The target was the GGDEF domain of the Escherichia coli diguanylate cyclase DgcM: QDYSLLLIDTDRFKHINDLYGHSKGDEVLCALARTLESCARKGDLVFRWGGEEFVLLLPRTPLDTALSLAETIRVSVAKVSISGLPRFTVSIGVAHHEGNESIDELFKRVDDALYRAKNDGRNRVLAA

The starting binder was an antibody Fv: VH: QVQLQQSGPRLVRPSQTLSLTCAISGDSINKPGSTQSWIRQSPSRGLEWLGRTFYRSRWSNDYAVSVKSRITVNPDTSRNQFTLQLNSVTPEDTALYYCAREALTFGPEERIQSHYWGQGTLVTVSS VL: QSALTQPASVSGSPGQSITISCTGTSSDIGSSSQVNWYQQHPDKAPKVLLYEVSKRPSGVSSRFSGSKSGNTASLTISGLQAEDQADYHCSSLVGGTYVVFGGGTKLTVL

The two are predicted to dock like this:
């Protein structure tokens, strides 16, 4: 199957919940969901994952296109304004499905890329 | 098929630590996107979420405010299980304890979030 | 501390439809897309009937449906059957981090 996967996480989300309350945290997640839906193309699938993360499944999408869409998402999120909350950002891991790897192996690669994006300073996109 | 099997003592004295174990079969505990939780149920409080542990390149935890000072949920990847430790118990901690797991399953054109519960362990806290 | 409010009991006859409400606040039900419903028969663990407000896991009958409007989530059971007699619980994931439950509803099938 030819597809790419994005794993998206709000930077410092626990800090947002801790300082502004869980209701504001939920507003962030809702705004992120709407931004992802607006950036997604016909046939792209947006999923909530693990409570505060999102997955974007991009059918028939090569890595370069997936990276470009991820960067568009990152920039779009940085422009979102929520009353009573400072601007926030996301970090994104990106992977293209390769060879005979299982779905679990693909998720592990993209999760590691997301972790590296966060460690490298957040607010960025990294390929697996 | 995925199954959760609970174990642990059913009687604990006040001031001691309640320890329960939940073993997972049919899937790996450190599968990205999965979440392991403890919930308890009593006649006076109904269902009460206690906390979770989850893997995102590393293990993280969230705990209910009501028990945050006393609770630890620990994964054990080598045994494919997770534990609940609740310190300094009182009779108010008497309840039926459940472990639960949420995991992602992908099908054609969709994501399915699967949910699993253990059968429960009734723990009595009394002198 | 806001618990989700459910009616203590509801009843219906075989073949009828019933709805169980789950009311919270804008800080839990209102702001969360992560509302779950559980069925619990006597002496059994809860079983997830619906997640993300209205999605059914594999093996759950299409007789069970869910919706949310404002601060209230609803579980609707159509074509009631005797085996639907059970306790029903709702929950909401708040801030992506912690879960609050409703008090539960006992459904009696007459």
């Amino acid at each position: 199957q030819d597809y790419s996967l994005l794993l998206i996480d709000t930077d410092r989300f626990k800090h947002i919940n801790d300082l502004y309350g869980h209701s504001k945290g939920d507003e962030v997640l809702c705004a992120l969901a709407r931004t992802l839906e607006s950036c997604a193309r016909k046939g792209d699938l947006v999923f909530r994952w693990g409570g505060e993360e999102f997955v974007l499944l991009l059918p028939r999408t090569p890595l370069d296109t997936a990276l470009s869409l991820a960067e568009t998402i990152r920039v779009s999120v940085a422009k979102v304004s929520i009353s009573g909350l400072p601007r926030f950002t996301v970090s994104i891991g990106v992977a293209h499905h390769e060879g005979n790897e299982s779905i679990d192996e693909l998720f592990k690669r993209v999760d590691d890329a997301l972790y590296r994006a966060k460690n490298d300073g957040r607010n960025r996109v990294l390929a697996a | 098929q995925v199954q959760l099997q609970q174990s642990g003592p059913r009687l604990v004295r006040p001031s001691q630590t309640l320890s329960l174990t939940c073993a997972i079969s049919g899937d790996s505990i450190n599968k990205p996107g999965s979440t392991q939780s403890w919930i308890r149920q009593s006649p006076s409080r109904g269902l009460e979420w206690l906390g979770r542990t989850f893997y995102r390149s590393r293990w993280s935890n969230d705990y209910a405010v009501s028990v945050k000072s006393r609770i630890t949920v620990n994964p054990d990847t080598s045994r494919n299980q997770f534990t609940l430790q609740l310190n300094s118990v009182t009779p108010e901690d008497t309840a039926l304890y459940y472990c639960a797991r949420e995991a992602l399953t992908f099908g054609p054109e969709e994501r399915i979030q699967s949910h699993y519960w253990g059968q429960g362990t009734l723990v009595t806290v009394s002198s | 501390q806001s618990a989700l409010t459910q009616p203590a009991s509801v009843s219906g006859s075989p073949g009828q439809s019933i709805t169980i409400s789950c009311t919270g606040t804008s800080s839990d039900i209102g702001s969360s897309s992560q509302v779950n419903w559980y069925q619990q028969h006597p002496d059994k663990a809860p079983k997830v009937l619906l997640y993300e407000v209205s999605k059914r896991p594999s093996g759950v009958s299409s007789r069970f449906s869910g919706s949310k409007s404002g601060n209230t989530a609803s579980l609707t059971i159509s074509g009631l059957q005797a085996e639907d007699q059970a306790d029903y619980h709702c929950s909401s994931l708040v801030g992506g981090t912690y879960v609050v439950f409703g008090g539960g509803t006992k459904l009696t099938v007459l």

The site ran across strands bearing Phe47, Arg48, Trp49 and Glu53, with helices contributing a polar patch (Asn17, His22, Asp26) and a mixed one (Phe107, Asp111, Tyr115). Antibody residues are marked heavy or light, and unmarked residues are the target's. Numbering is sequential along each chain. Every structure and effect below came from computational prediction, not measurement.

## Round 1

Light valine 94, which rested against His22 from CDR-L3, was mutated to threonine. Basically, this moved predicted binding nowhere, and the starting design remained the template, meaning the best design so far. The similarly sized threonine only grazed His22 and Asp26, suggesting that the valine's packing was dispensable.

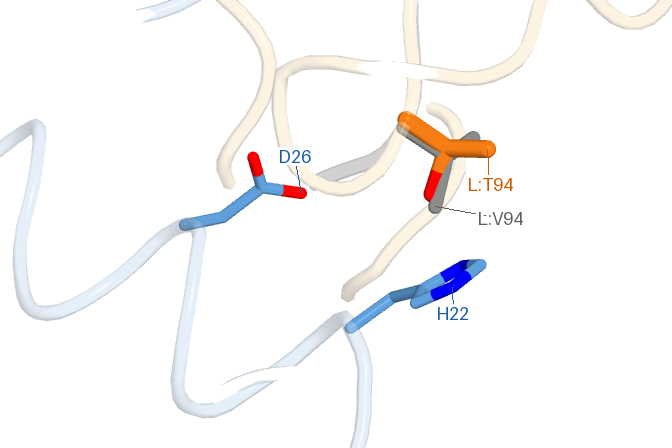
Light valine 94 to threonine near His22 and Asp26, with the old side chain gray, the new one orange and target residues blue. In every panel, a dashed line is a polar contact in that particular model; the text goes by what most predictions agree on, which may be fewer bonds.

## Round 2

Heavy threonine 35 to isoleucine (CDR-H1) came with heavy glutamate 110 to glutamine (CDR-H3). The threonine had no consistent contact, while the glutamate brushed Leu45 and Phe47. The computed change in binding was an increase, and both mutations entered the template.

The isoleucine just reached Gly50, the glutamine stayed near Leu45, and heavy Phe106 picked up Leu5. Removing a charge beside hydrophobic residues may have helped, but neither mutation was tested alone.

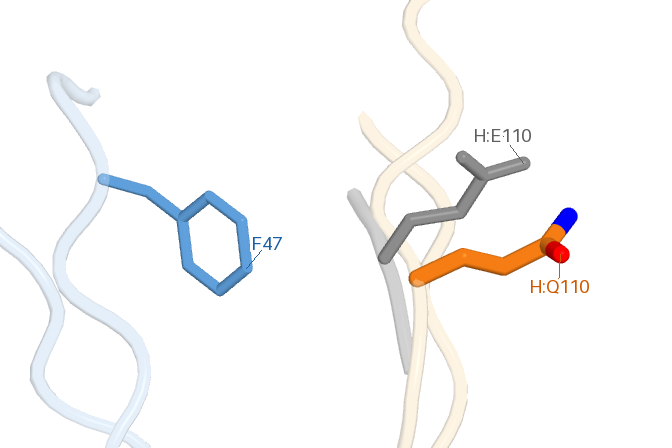
Heavy glutamate 110 to glutamine beside Phe47.

## Round 3

Heavy glutamate 109, in marginal contact with Leu45 from CDR-H3, was changed to glycine. The predicted verdict was impaired binding, so the template stood. The glycine still skimmed Leu45, but packing was lost elsewhere, including heavy Phe106 against Leu5. Glycine's backbone freedom may have loosened the loop.

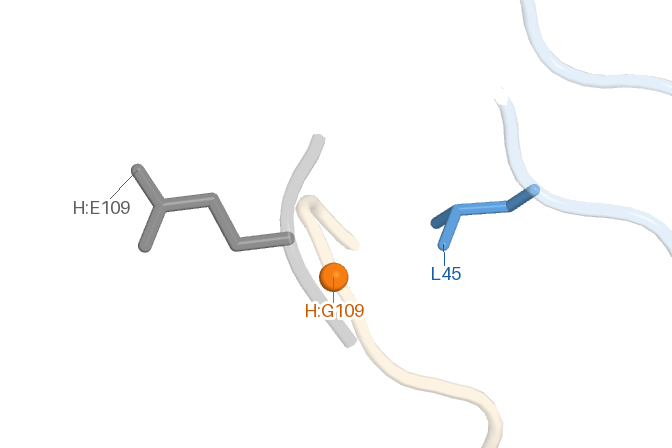
Heavy glutamate 109 to glycine beside Leu45.

## Round 4

Heavy asparagine 61 to glutamine (CDR-H2) was paired with light threonine 97 to aspartate (CDR-L3). The asparagine had no regular partner, and the threonine lightly touched Asn17, His22 and Glu52. Afterward, modelled affinity was level with the template, and neither mutation was kept.

The glutamine remained unengaged, while the aspartate formed a salt bridge with Lys14 and a hydrogen bond to His22. The cost of stripping water from a carboxylate may have offset those bonds.

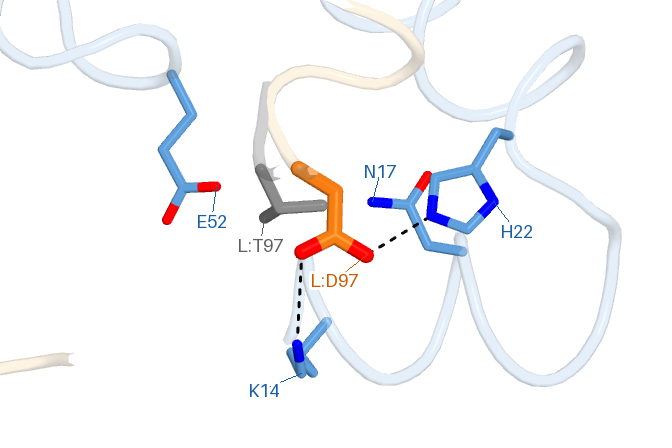
Light threonine 97 to aspartate among Lys14, Asn17, His22 and Glu52.

## Round 5

Heavy proline 32, which lay against Phe107 and Lys108 from CDR-H1, was mutated to leucine. With this installed, the design was predicted to be an equivalent binder and was not adopted. Leucine also reached Trp49 and Asp111, but heavy Lys31, heavy Arg56 and heavy Ser57 gave up contacts, perhaps cancelling the benefit.

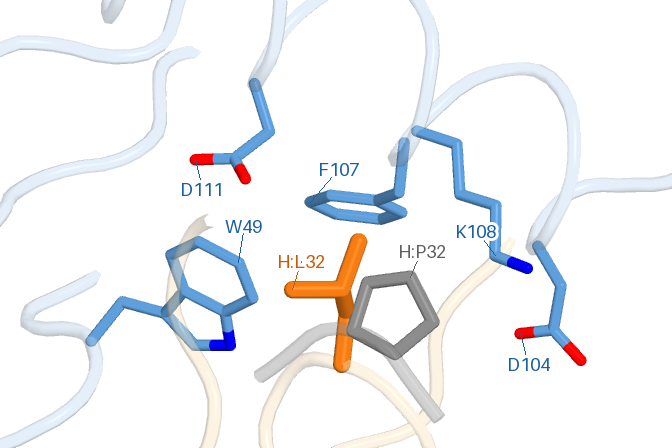
Heavy proline 32 to leucine with Trp49, Asp104, Phe107, Lys108 and Asp111.

## Round 6

Heavy serine 57 to isoleucine (CDR-H2) accompanied light glycine 96 to asparagine (CDR-L3). The serine hydrogen-bonded to Asp111 and Asp112 and leaned on Tyr115, while the glycine skirted Asp26, Leu29 and the Gly50 to Glu52 loop. With both mutations, the complex was expected to be far less stable, and they were dropped.

No reliable pose emerged. Isoleucine cannot make serine's side-chain hydrogen bonds, and asparagine may not have fitted in place of glycine, so either could have been responsible.

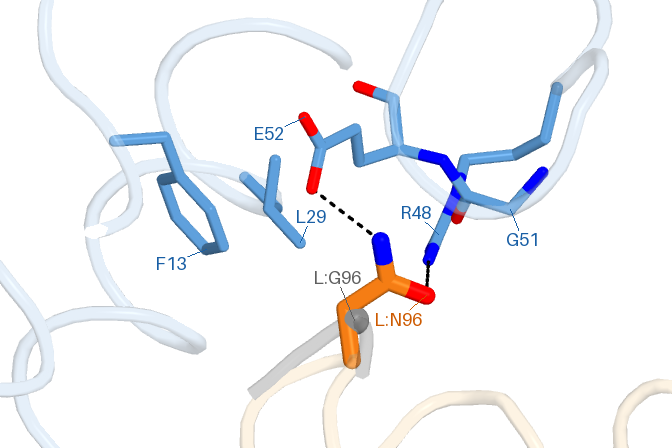
Light glycine 96 to asparagine with Phe13, Leu29, Arg48, Gly51 and Glu52.

## Round 7

Heavy arginine 56 in CDR-H2, which packed against Trp49 and formed a salt bridge with Glu53, was changed to asparagine. This pushed predicted binding downward, so the arginine stayed. Asparagine still hydrogen-bonded to Glu53, but a short neutral amide apparently could not replace the charge pairing and the reach to Trp49.

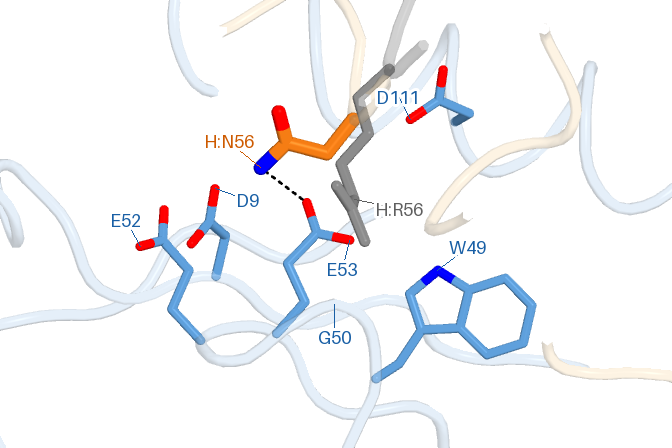
Heavy arginine 56 to asparagine with Asp9, Trp49, Gly50, Glu52, Glu53 and Asp111.

## Round 8

Light serine 26 to asparagine (CDR-L1) came with light tyrosine 98 to glutamine (CDR-L3). The serine grazed Ser23, and the tyrosine sat against His22. Computed binding showed essentially no change, and the template was retained. The asparagine had no lasting contact, while the glutamine still packed against His22, suggesting that an aromatic ring was unnecessary there.

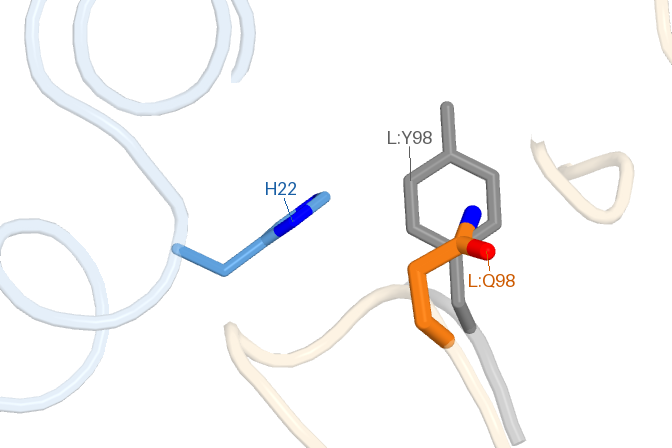
Light tyrosine 98 to glutamine beside His22.

## Round 9

Heavy proline 32 to leucine returned, now with heavy phenylalanine 106 to leucine (CDR-H3). The proline touched Phe107 and Lys108, and the phenylalanine lay among Leu5, Phe47, Leu57, Ile103 and Phe107. The verdict for predicted binding was a slight improvement, and both were carried forward.

Heavy Leu32 added Trp49 and Asp111, heavy Leu106 kept Phe47 and Phe107, and heavy Glu109 gained contacts with Pro59 and Arg60. Since heavy Leu32 alone had been neutral, the gain probably came from the smaller heavy Leu106 letting the loop settle, or from the combination.

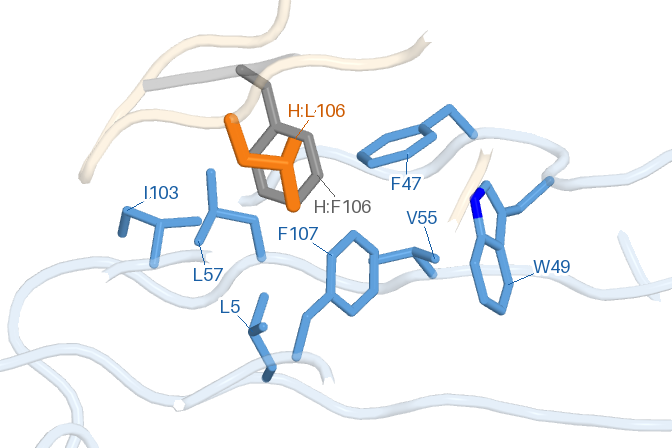
Heavy phenylalanine 106 to leucine among Leu5, Phe47, Trp49, Val55, Leu57, Ile103 and Phe107.

## Round 10

Heavy glutamate 109 to glycine was combined with light glutamine 34 to glutamate (CDR-L1). The heavy glutamate touched Pro59 and formed a salt bridge with Arg60, and the glutamine rested on Arg48. The design showed a loss in modelled affinity relative to the template and was discarded.

Light Glu34 gained a salt bridge with Arg48, while the glycine only brushed Leu45 and Leu57. Round 3 made the glycine the likelier cause.

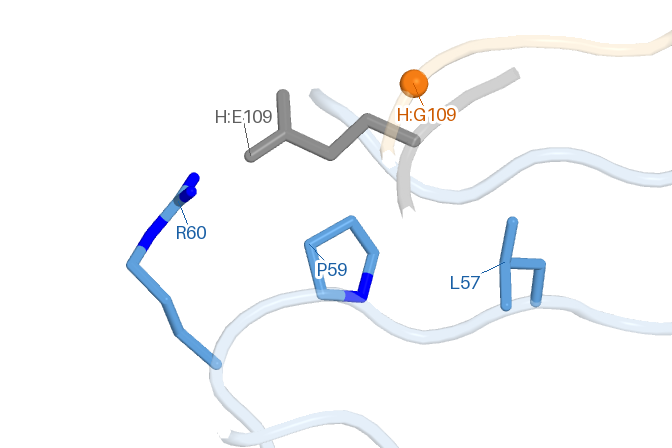
Heavy glutamate 109 to glycine with Leu57, Pro59 and Arg60.

## Round 11

Heavy proline 108, which met Tyr3 from CDR-H3, was mutated to glycine. This gave a slightly superior binder in the prediction and became the template. The glycine had no persistent partner, so contacts did not explain the gain. Releasing proline's backbone constraint was one possibility.

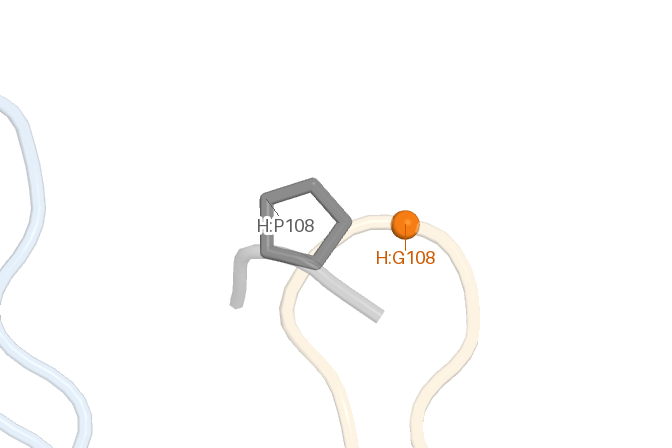
Heavy proline 108 to glycine, with the old binder laid onto the new pose and no target residue close enough to draw.

## Round 12

Heavy glutamate 109 to glycine was paired with light valine 94 to threonine. The glutamate now loosely bordered the target's N-terminus, Leu45, Leu57 and Pro59, and the valine packed against His22. The resulting complex was predicted to be less stable, leaving the template unchanged.

The glycine grazed only Leu45. The threonine hydrogen-bonded to Asp26, while light Ser31 lost its own bond there. Earlier single mutations again pointed toward the glycine.

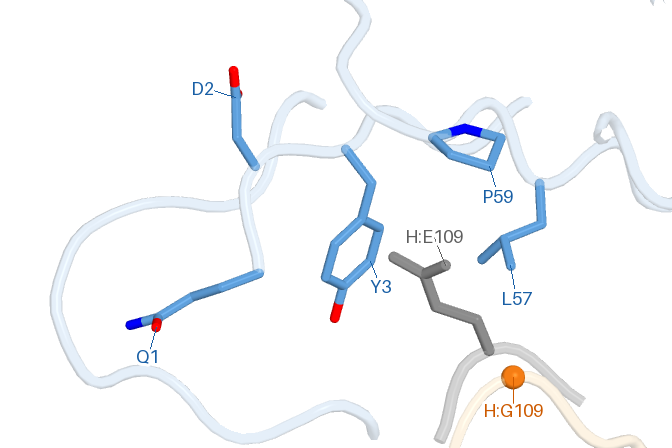
Heavy glutamate 109 to glycine with Gln1, Asp2, Tyr3, Leu57 and Pro59.

## Round 13

Heavy serine 57 to asparagine came with light serine 32 to lysine (CDR-L1). The heavy serine bonded to Asp111 and leaned on Tyr115, while the light one just reached Asp26. Basically, the pair left predicted binding where it was, and neither was kept.

Asparagine preserved the serine's contacts and added a hydrogen bond to Asp112. Lysine formed a salt bridge with Glu37 and packed against Cys30 and Ala33, but light Ser31 let go of Asp26, possibly making it an even trade.

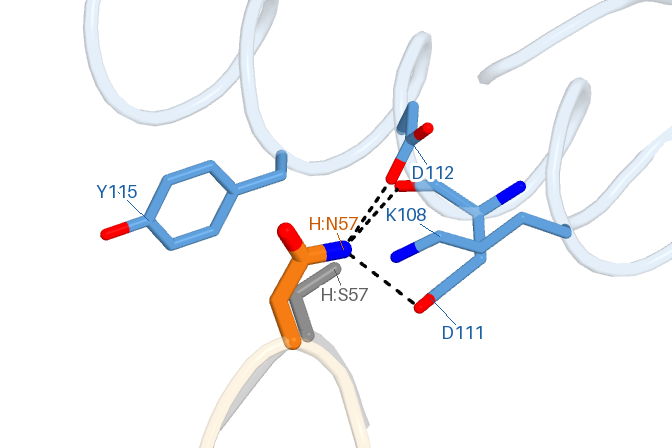
Heavy serine 57 to asparagine with Lys108, Asp111, Asp112 and Tyr115.

## Round 14

Heavy serine 57 to threonine was joined by light serine 27 to glutamine (CDR-L1). The heavy serine engaged Asp111 and Tyr115, and the light one skimmed Ser23. The computed change in binding was a large decrease, so the template stood.

Threonine hydrogen-bonded to Asp111 and Asp112 but lost the Tyr115 packing and the bond to Asp111's backbone. The glutamine settled against Ser23. Threonine and isoleucine both branch at the beta carbon, which may fit poorly here, though neither was tested alone.

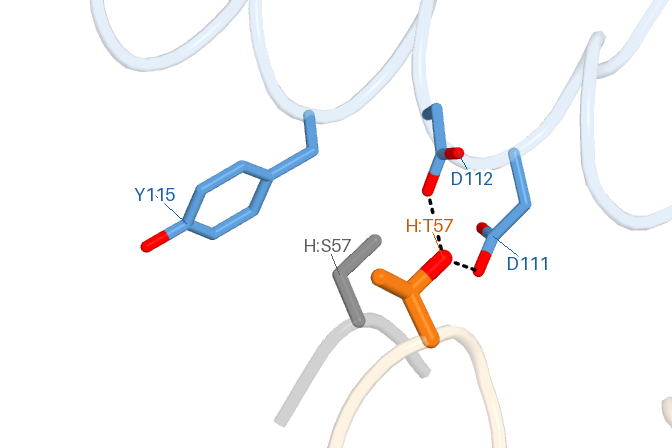
Heavy serine 57 to threonine with Asp111, Asp112 and Tyr115.

## Round 15

Heavy glutamate 109, still loosely touching the target's N-terminus, Leu45, Leu57 and Pro59, was changed to glycine by itself. The predicted verdict was weaker binding, and the glutamate stayed. Glycine kept only faint contact with Leu45 and Leu57. This template lacked the Arg60 salt bridge, so altered loop conformation seemed a better explanation than a lost charge pair.

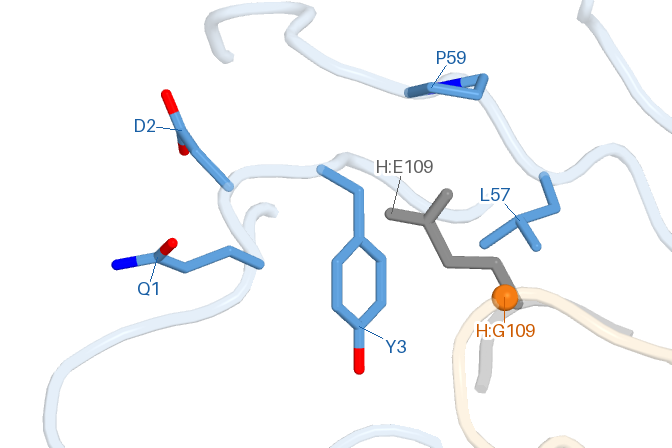
Heavy glutamate 109 to glycine near Gln1, Asp2, Tyr3, Leu57 and Pro59.

## Round 16

Heavy leucine 32 to asparagine accompanied heavy serine 57 to lysine. The leucine covered Phe107, Lys108 and Asp111, and the serine held Asp111 and Tyr115. Modelled affinity was on a par with the template, which was retained.

The asparagine made no stable contact, and the lysine formed a salt bridge with Glu53. The antibody had taken a different pose, so this said little about tolerance within the original one.

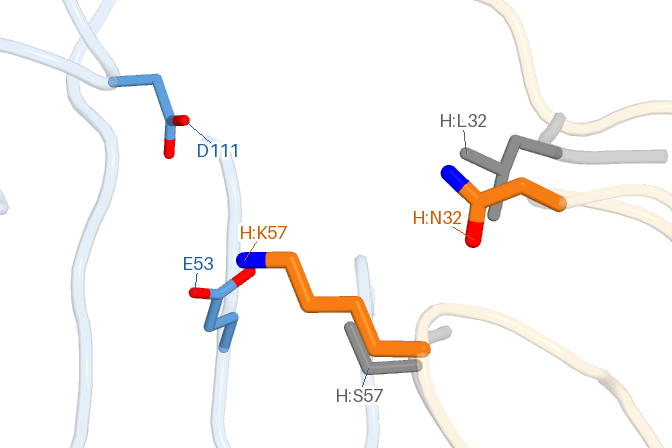
Heavy serine 57 to lysine and heavy leucine 32 to asparagine with Glu53 and Asp111, the old binder laid onto the new pose.

## Round 17

Heavy leucine 32 to methionine was paired with heavy leucine 106 to tyrosine. Both leucines touched Phe107, the former also Lys108 and Asp111, the latter Phe47. With these mutations, the complex was expected to be far less stable, and both were rejected.

The pose was too uncertain to read contacts from. Since phenylalanine had been accommodated at heavy position 106, a tyrosine hydroxyl in that hydrophobic patch was a plausible problem, but the methionine could not be excluded.

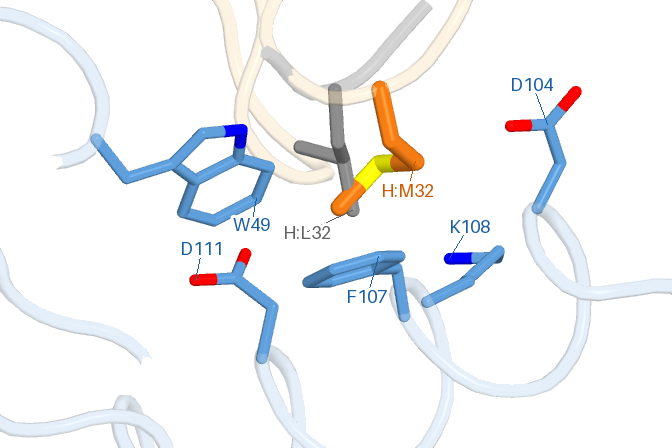
Heavy leucine 32 to methionine with Trp49, Asp104, Phe107, Lys108 and Asp111.

## The final design and its lessons

The best design was the template from round 11: VH: QVQLQQSGPRLVRPSQTLSLTCAISGDSINKLGSIQSWIRQSPSRGLEWLGRTFYRSRWSNDYAVSVKSRITVNPDTSRNQFTLQLNSVTPEDTALYYCAREALTLGGEQRIQSHYWGQGTLVTVSS VL: QSALTQPASVSGSPGQSITISCTGTSSDIGSSSQVNWYQQHPDKAPKVLLYEVSKRPSGVSSRFSGSKSGNTASLTISGLQAEDQADYHCSSLVGGTYVVFGGGTKLTVL

It carried five heavy-chain mutations: proline 32 to leucine, threonine 35 to isoleucine, phenylalanine 106 to leucine, proline 108 to glycine and glutamate 110 to glutamine. Its predicted binding was far better than the start's, with moderate confidence in the modelled interface.

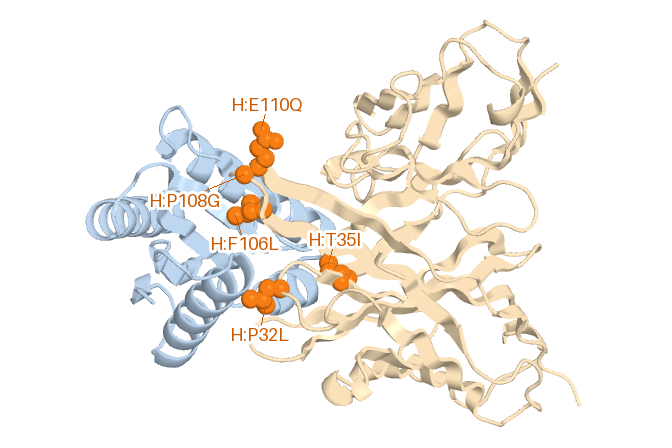
The final complex, with the target pale blue, the binder pale orange and side chains that differ from the start as orange spheres.

The predictions favored aliphatic side chains over the target's Phe47, Trp49 and Phe107, supplied by leucines at heavy 32, 104 and 106. Beside these, they favored a long cation at heavy 56 for Glu53 and a small hydrogen-bonding residue at heavy 57 for Asp111 and Tyr115. Heavy Ile35 and heavy Gln110 helped as a pair, and heavy Gly108 helped slightly.

Light Ser31 and light Gly95 hydrogen-bonded to Asp26, with CDR-L3 also covering Asn17 and His22, but no design with an added light-chain salt bridge came out ahead. The predictions argued against glycine at heavy 109 and asparagine at heavy 56. More tentatively, because the evidence came from paired mutations, they disfavored beta-branched residues at heavy 57, asparagine at light 96 and tyrosine at heavy 106.